Editing a helical minibinder against YbeY

A loop phenylalanine stood out in the binding site on the target, endoribonuclease YbeY from Hyphomicrobium, where the binder's arginine, glutamate and histidine side chains converged on it.

Target sequence: MSPVAPVTNAPPANGTDDAQADADPPISLDIDVVHEDGDWAAVAGADALVREAAAALAAELAPIEGEVCVALSSDAQVAELNGSYRGKPAPTNVLSFPAVPMLPVDGEPRFLGDIVLALETMRREAAELKLPVEHHMQHLAVHGILHLLGYDHETGEEAQVMESLEIRILARLGIPDPYAAAGELVENS

Starting binder, 65 residues: NMVIRMYIRMYYREYKHDARLARKYLNLFLYSSEEPEYNKRVVIQLLSQMRVLAKLIEDLLEKMQ

Co-folded model of the target and the binder:
């Protein structure tokens, strides 16, 4: 019986693989946005904001493929989901529901699962942090999708990896580092 | 209640994804000479998963009023 071979991701490509400008676009996430609950008309362009956040995430993590459902919901629905799923109803800003585990089909996009955004908590947090609601919404969408992709923040090392990705993805959207030290915020005020 | 409908929609989205792939790989198995054993196994796996999802949805529907 042979020893376990090391897991090999695609090797780094150091050639001139951009010989043709505007080659095939990077593979992207397929996003379905559904309105479940809450007055989301209060957030102009909510569907587009989610799709832009997902596109920035896909560009940073390319090559990547998958289907994600983003549910725009309310604190009430999220609290009920949180209680049923995690055993204690509590408001939270975003929940992630990974798809049922299954063997992957080589070369095919996976259904990654659902994320659910809580409107009232999201808006309250944006106001408290003095952030544009659009920036906070896109951060939460990125955060939720990264959880579907298997990123987590249970340890300090995991948190640093996930937060570094969030910072890079949000930078593609023109959103400042959400984890910036307070000293840098004072310099801007 | 709102939670049961949400779970039904979640499972049904996953079911639809599996069905699209099952159709694709069944066509590959029936009409292509490439990798027939792999394509067949993929279809069987997807159908098995769809049966699980269908049962989950059925059980949730029976709980609704």

The binder's first helix ran from a target helix bearing Q77, E80 and L81, across a set of strands, to that phenylalanine, F111. Its second helix lay against the target loop around M102 to V105. Each variant was made from the best design so far, called the parent sequence. All structures and binding effects were computed, not measured, and may be mistaken.

Variant 1. E14D shortened a first-helix glutamate that rested against target A99, V100 and F111 and hydrogen-bonded to the V100 backbone. In the prediction, the variant seemed to bind less strongly than the parent sequence and was dropped. No reliable pose emerged, but aspartate may have been too short to reach that backbone.

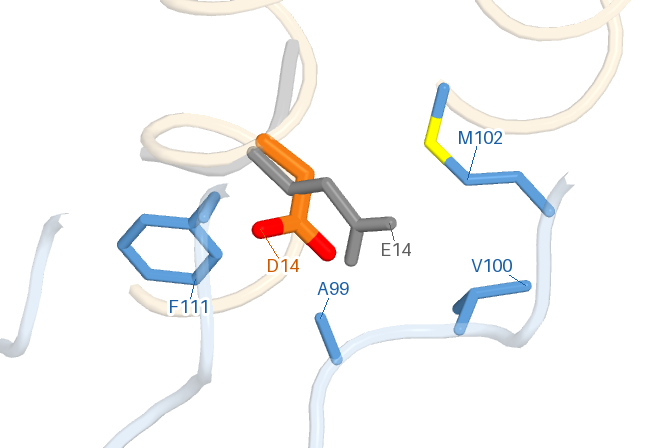
E14D laid onto the parent's pose near target A99, V100, M102 and F111, with the old side chain gray, the new one orange and target residues blue. These views use one predicted model apiece and draw its polar contacts as dashes; the description keeps to bonds found in a majority of the models.

Variant 2. E14V replaced the same glutamate, the partner of target V100, with a branched hydrophobic residue. Carrying E14V, the binder was predicted to bind worse than the parent sequence, which stayed. Its placement was uncertain. A valine side chain cannot hydrogen-bond, so both reach and polarity may have mattered here.

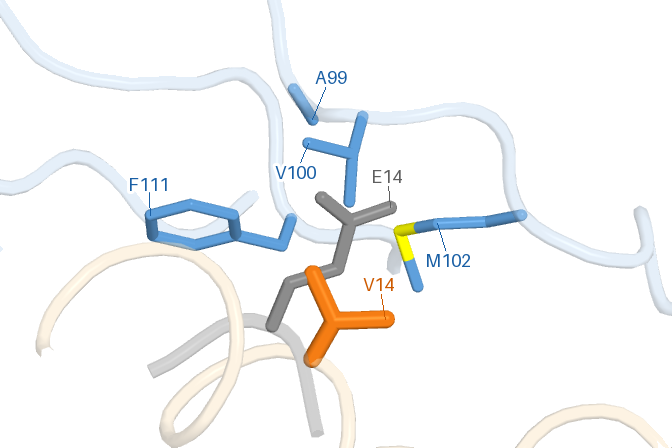
E14V with target A99, V100, M102 and F111.

Variant 3. H17D and L21R were made together in the first helix. H17 had hydrogen-bonded to target E67 and the P109 backbone while touching R110 and F111, and L21 had leaned on target E108. The computed effect on binding, judged against the parent sequence, was a reduction, and neither edit was kept. The pose was unresolved. Aspartate might have repelled E67, though the two edits could not be separated.

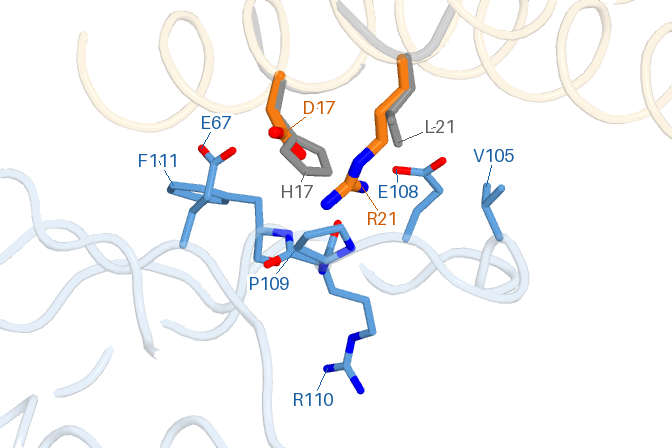
H17D and L21R laid onto the parent's pose, with target E67, V105, E108, P109, R110 and F111.

Variant 4. M2F put an aromatic ring at the start of the first helix, where methionine had touched target Q77. When introduced, it greatly improved predicted binding and joined the parent sequence. F2 lay against target Q77, E80 and L81, suggesting that the broad, rigid ring covered this helix better. Elsewhere, binder L46 gained contact with target V105, and binder M6 lost target V116.

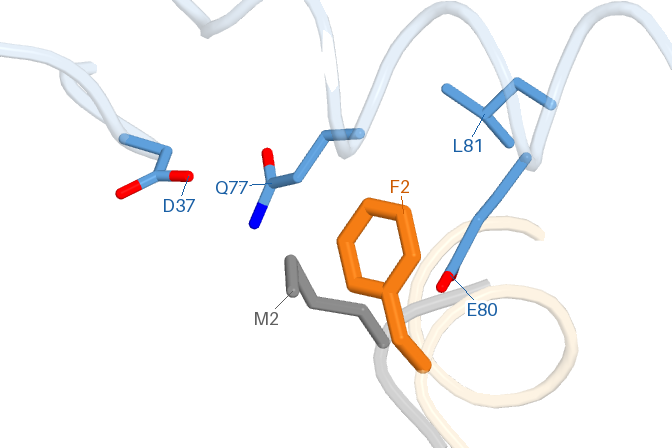
M2F with target D37, Q77, E80 and L81.

Variant 5. Y7H changed a first-helix tyrosine lying against target F97, and E14L replaced the glutamate bonded to target V100. This pair worsened modelled binding sharply relative to the parent sequence and was discarded. No dependable pose was found. Leucine's inability to make the hydrogen bond fitted the earlier results at position 14, but the smaller ring at 7 could also have contributed.

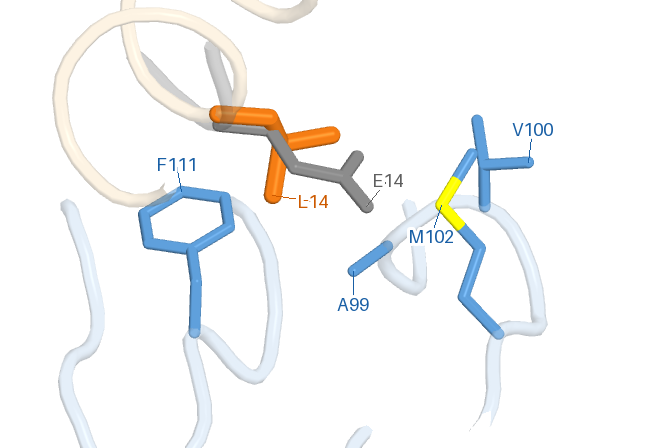
E14L laid onto the parent's pose, with target A99, V100, M102 and F111.

Variant 6. R13M and Q45E altered both helices. R13 had formed a salt bridge with target D114 and touched C69 and F111, while Q45 had hydrogen-bonded to the target L103 backbone. As modelled, the variant seemed to bind far less strongly than the parent sequence, which was retained. It could not be placed reliably. Losing the salt bridge, losing glutamine's hydrogen-bond donor, or both could have been responsible.

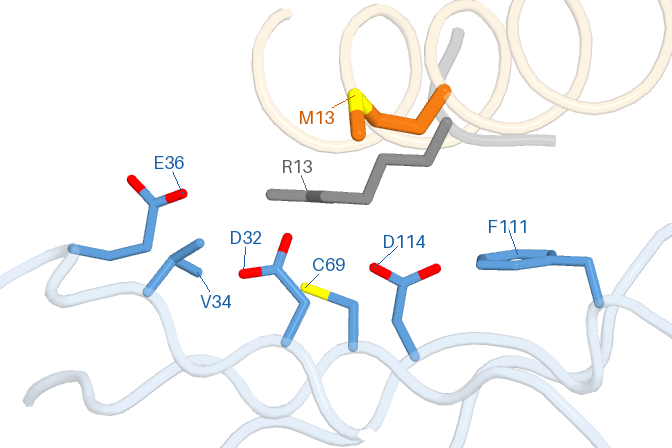
R13M laid onto the parent's pose, with target D32, V34, E36, C69, F111 and D114.

Variant 7. Y7G removed the side chain that met target F97. Carrying it, the binder was expected to bind worse than the parent sequence, which stayed. G7 only grazed target Y85. Binder V3 gained target L81 and binder Q49 bonded to the L103 backbone, while binder L53 lost V100. The missing ring, or glycine's low helix propensity, probably outweighed the gains.

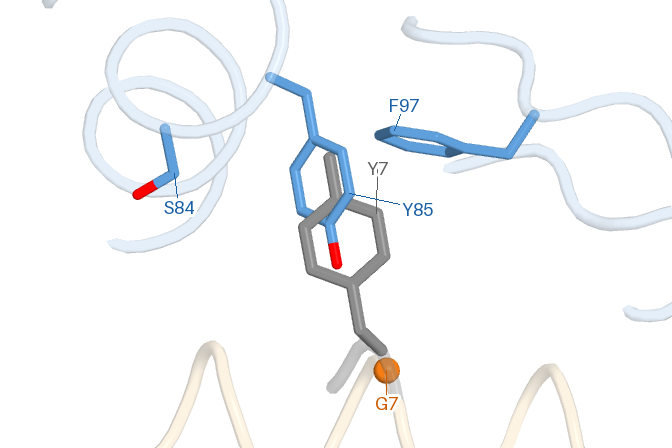
Y7G with target S84, Y85 and F97.

Variant 8. D18E lengthened a first-helix aspartate that scarcely reached target M102. Its predicted effect on binding was a large improvement, and it entered the parent sequence. E18 still only brushed M102, although binder Q49 gained a hydrogen bond to the target L103 backbone. Local contacts did not explain the gain; glutamate's greater preference for helices may have helped.

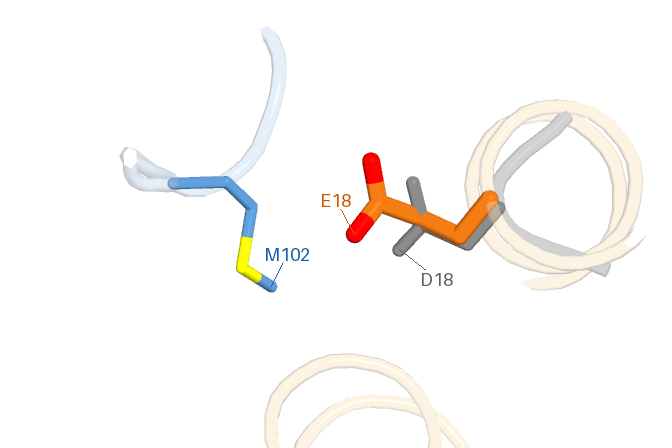
D18E with target M102.

Variant 9. L46P replaced a second-helix leucine that sat against target V105. When introduced into the parent sequence, it severely impaired computed binding and was rejected. The complex had no trustworthy pose. Proline lacks a backbone amide hydrogen and likely disrupted the helix, besides removing the leucine contact.

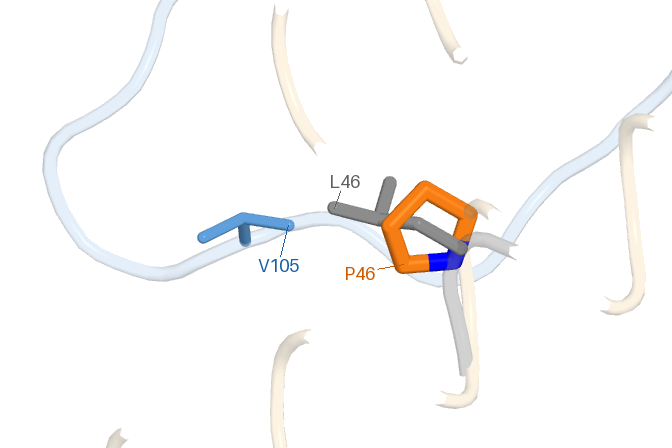
L46P laid onto the parent's pose, with target V105.

Variant 10. L56M changed a second-helix leucine at the fringe of target V100. This edit tended to leave predicted binding alone, so the parent sequence stood. M56 settled against V100, while binder K24 lost its packing with target E108, and the two changes may have offset each other.

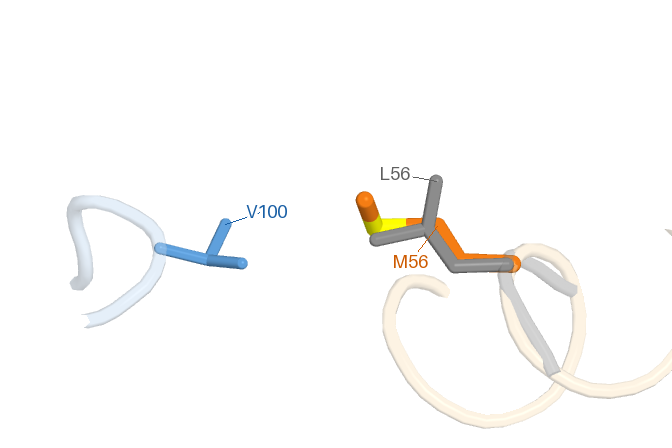
L56M with target V100.

Variant 11. L46H exchanged the leucine on target V105 for a polar ring. The variant seemed, by prediction, to bind far less strongly than the parent sequence and was dropped. H46 merely skimmed target M102. Binder Y25 lost V105, and binder Q45 lost both its packing and its hydrogen bond with L103. New bonds from binder Y38 and Q49 to the backbone of target D106 and V100, respectively, apparently could not replace the hydrophobic cluster around V105.

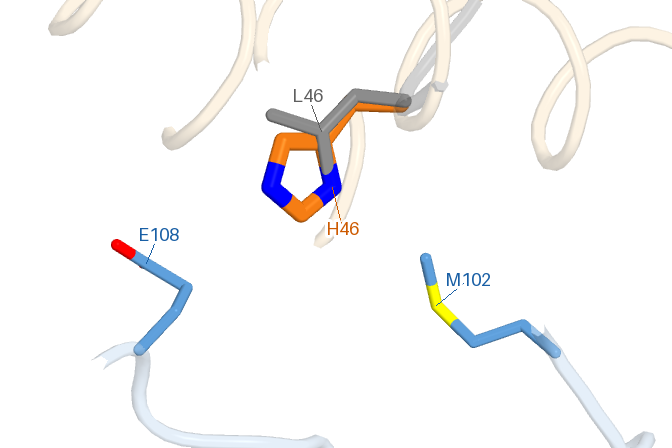
L46H with target M102 and E108, the old binder laid onto the new pose.

Variant 12. R20Y replaced the first-helix arginine that formed a salt bridge with target E67. Carrying R20Y, the binder was modelled as binding much worse than the parent sequence, which remained. No clear pose resulted, but a neutral tyrosine could not supply the charge pairing, which was the likely cost.

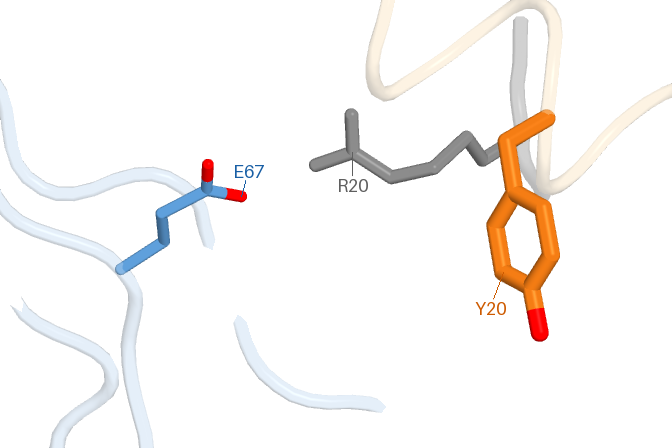
R20Y laid onto the parent's pose, with target E67.

Variant 13. E18Y put a large ring where glutamate had brushed target M102. Judged against the parent sequence, its predicted effect on binding was a large reduction, and E18 stayed. Y18 made fuller contact with M102, while binder K24 lost packing with target E108. Tyrosine, like aspartate, favors helices less than glutamate does, so support for the helix may have counted more here than contact.

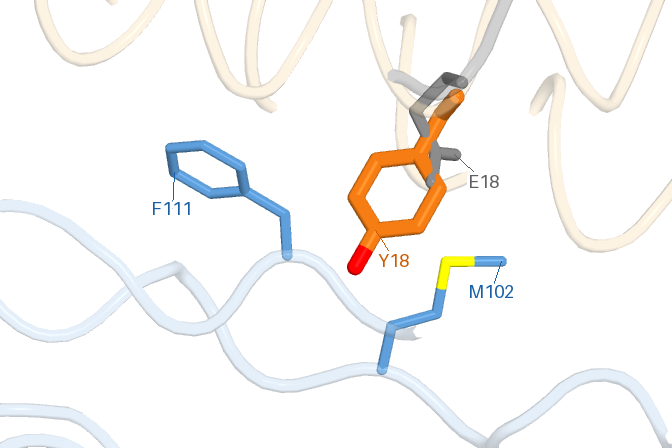
E18Y with target M102 and F111.

Variant 14. Q45W replaced the second-helix glutamine that lay against target L103 and bonded to its backbone. When introduced, it strongly impaired modelled binding, leaving the parent sequence unchanged. The pose was undetermined; the bulky indole may not have fitted beside the loop.

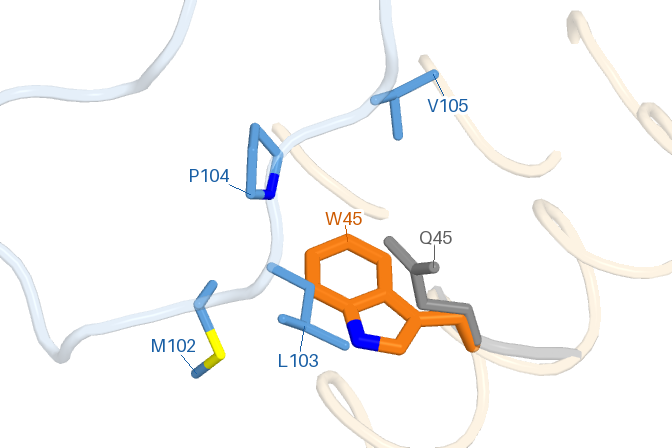
Q45W laid onto the parent's pose, with target M102, L103, P104 and V105.

Variant 15. Y7G removed the ring on target F97, and E14Q neutralized the glutamate beside target A99, V100 and F111. This pair improved predicted binding, and both edits entered the parent sequence. G7 hardly reached target Y85, while Q14 kept the glutamate's contacts, including the V100 backbone bond. Glutamine has the same reach and can donate as well as accept hydrogen bonds. Since Y7G alone had hurt, E14Q was a plausible source of the gain, but it was never tried alone and the parent had since acquired D18E.

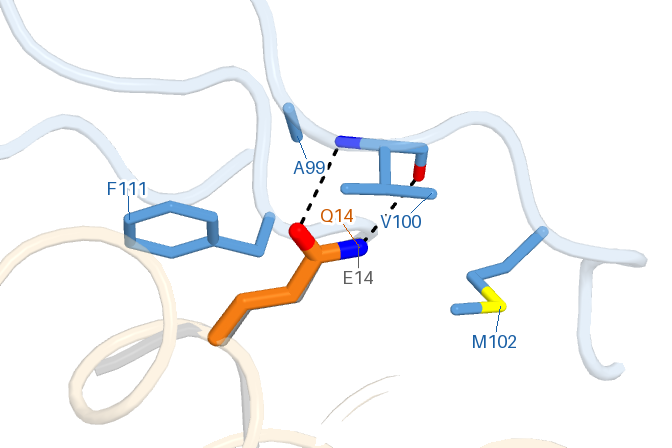
E14Q with target A99, V100, M102 and F111.

Variant 16. R23V changed a first-helix arginine with no lasting target contact, and Q45M replaced the glutamine that touched target L103 and now bonded to the L103 and P104 backbone. In the prediction, the variant seemed to bind about as strongly as the parent sequence, which was kept. V23 made no stable contact either, and M45 retained the packing without the hydrogen bonds. Those bonds may have been dispensable, unless R23V compensated.

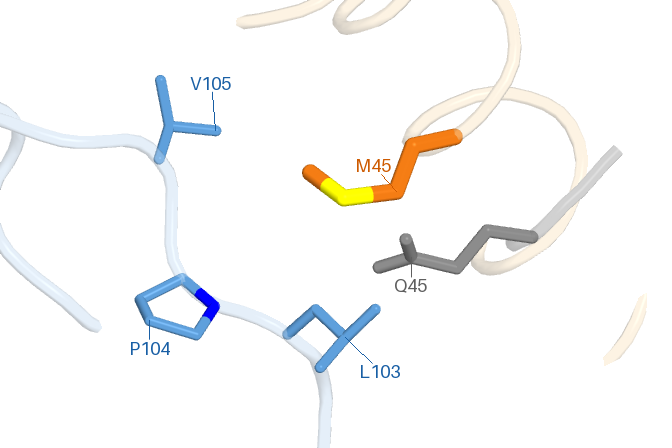
Q45M with target L103, P104 and V105.

The best design was variant 15, carrying M2F, Y7G, E14Q and D18E. It was predicted to bind far better than the starting binder, with a confidently modelled interface.

Final sequence: NFVIRMGIRMYYRQYKHEARLARKYLNLFLYSSEEPEYNKRVVIQLLSQMRVLAKLIEDLLEKMQ

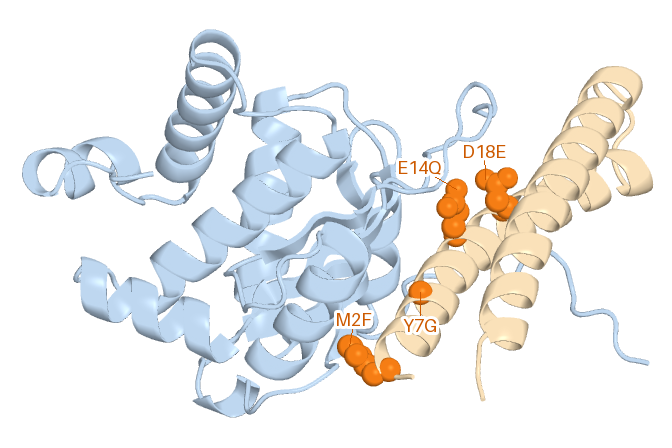
The final complex, with the target pale blue, the binder pale orange and side chains that differ from the start as orange spheres.

Along the binder's first helix, the predictions favored phenylalanine at position 2 against target Q77, E80 and L81, and a long polar side chain at 14 able to reach the V100 backbone. Glutamine at 14 was favored together with glycine at 7, although that glycine alone was unfavorable. Arginine at 20 was preferred opposite target E67. On the weaker evidence of paired edits, so were arginine at 13 opposite D114 and histidine at 17, both beside F111. Position 18 favored glutamate over aspartate or tyrosine despite making little contact.

On the second helix, the predictions favored leucine at 46 against target V105 and a slender side chain at 45 beside L103, while 56 accepted leucine or methionine. They argued against short or hydrophobic residues at 14, removal of the salt-bridging arginines at 13 and 20, tryptophan at 45, and proline or histidine at 46.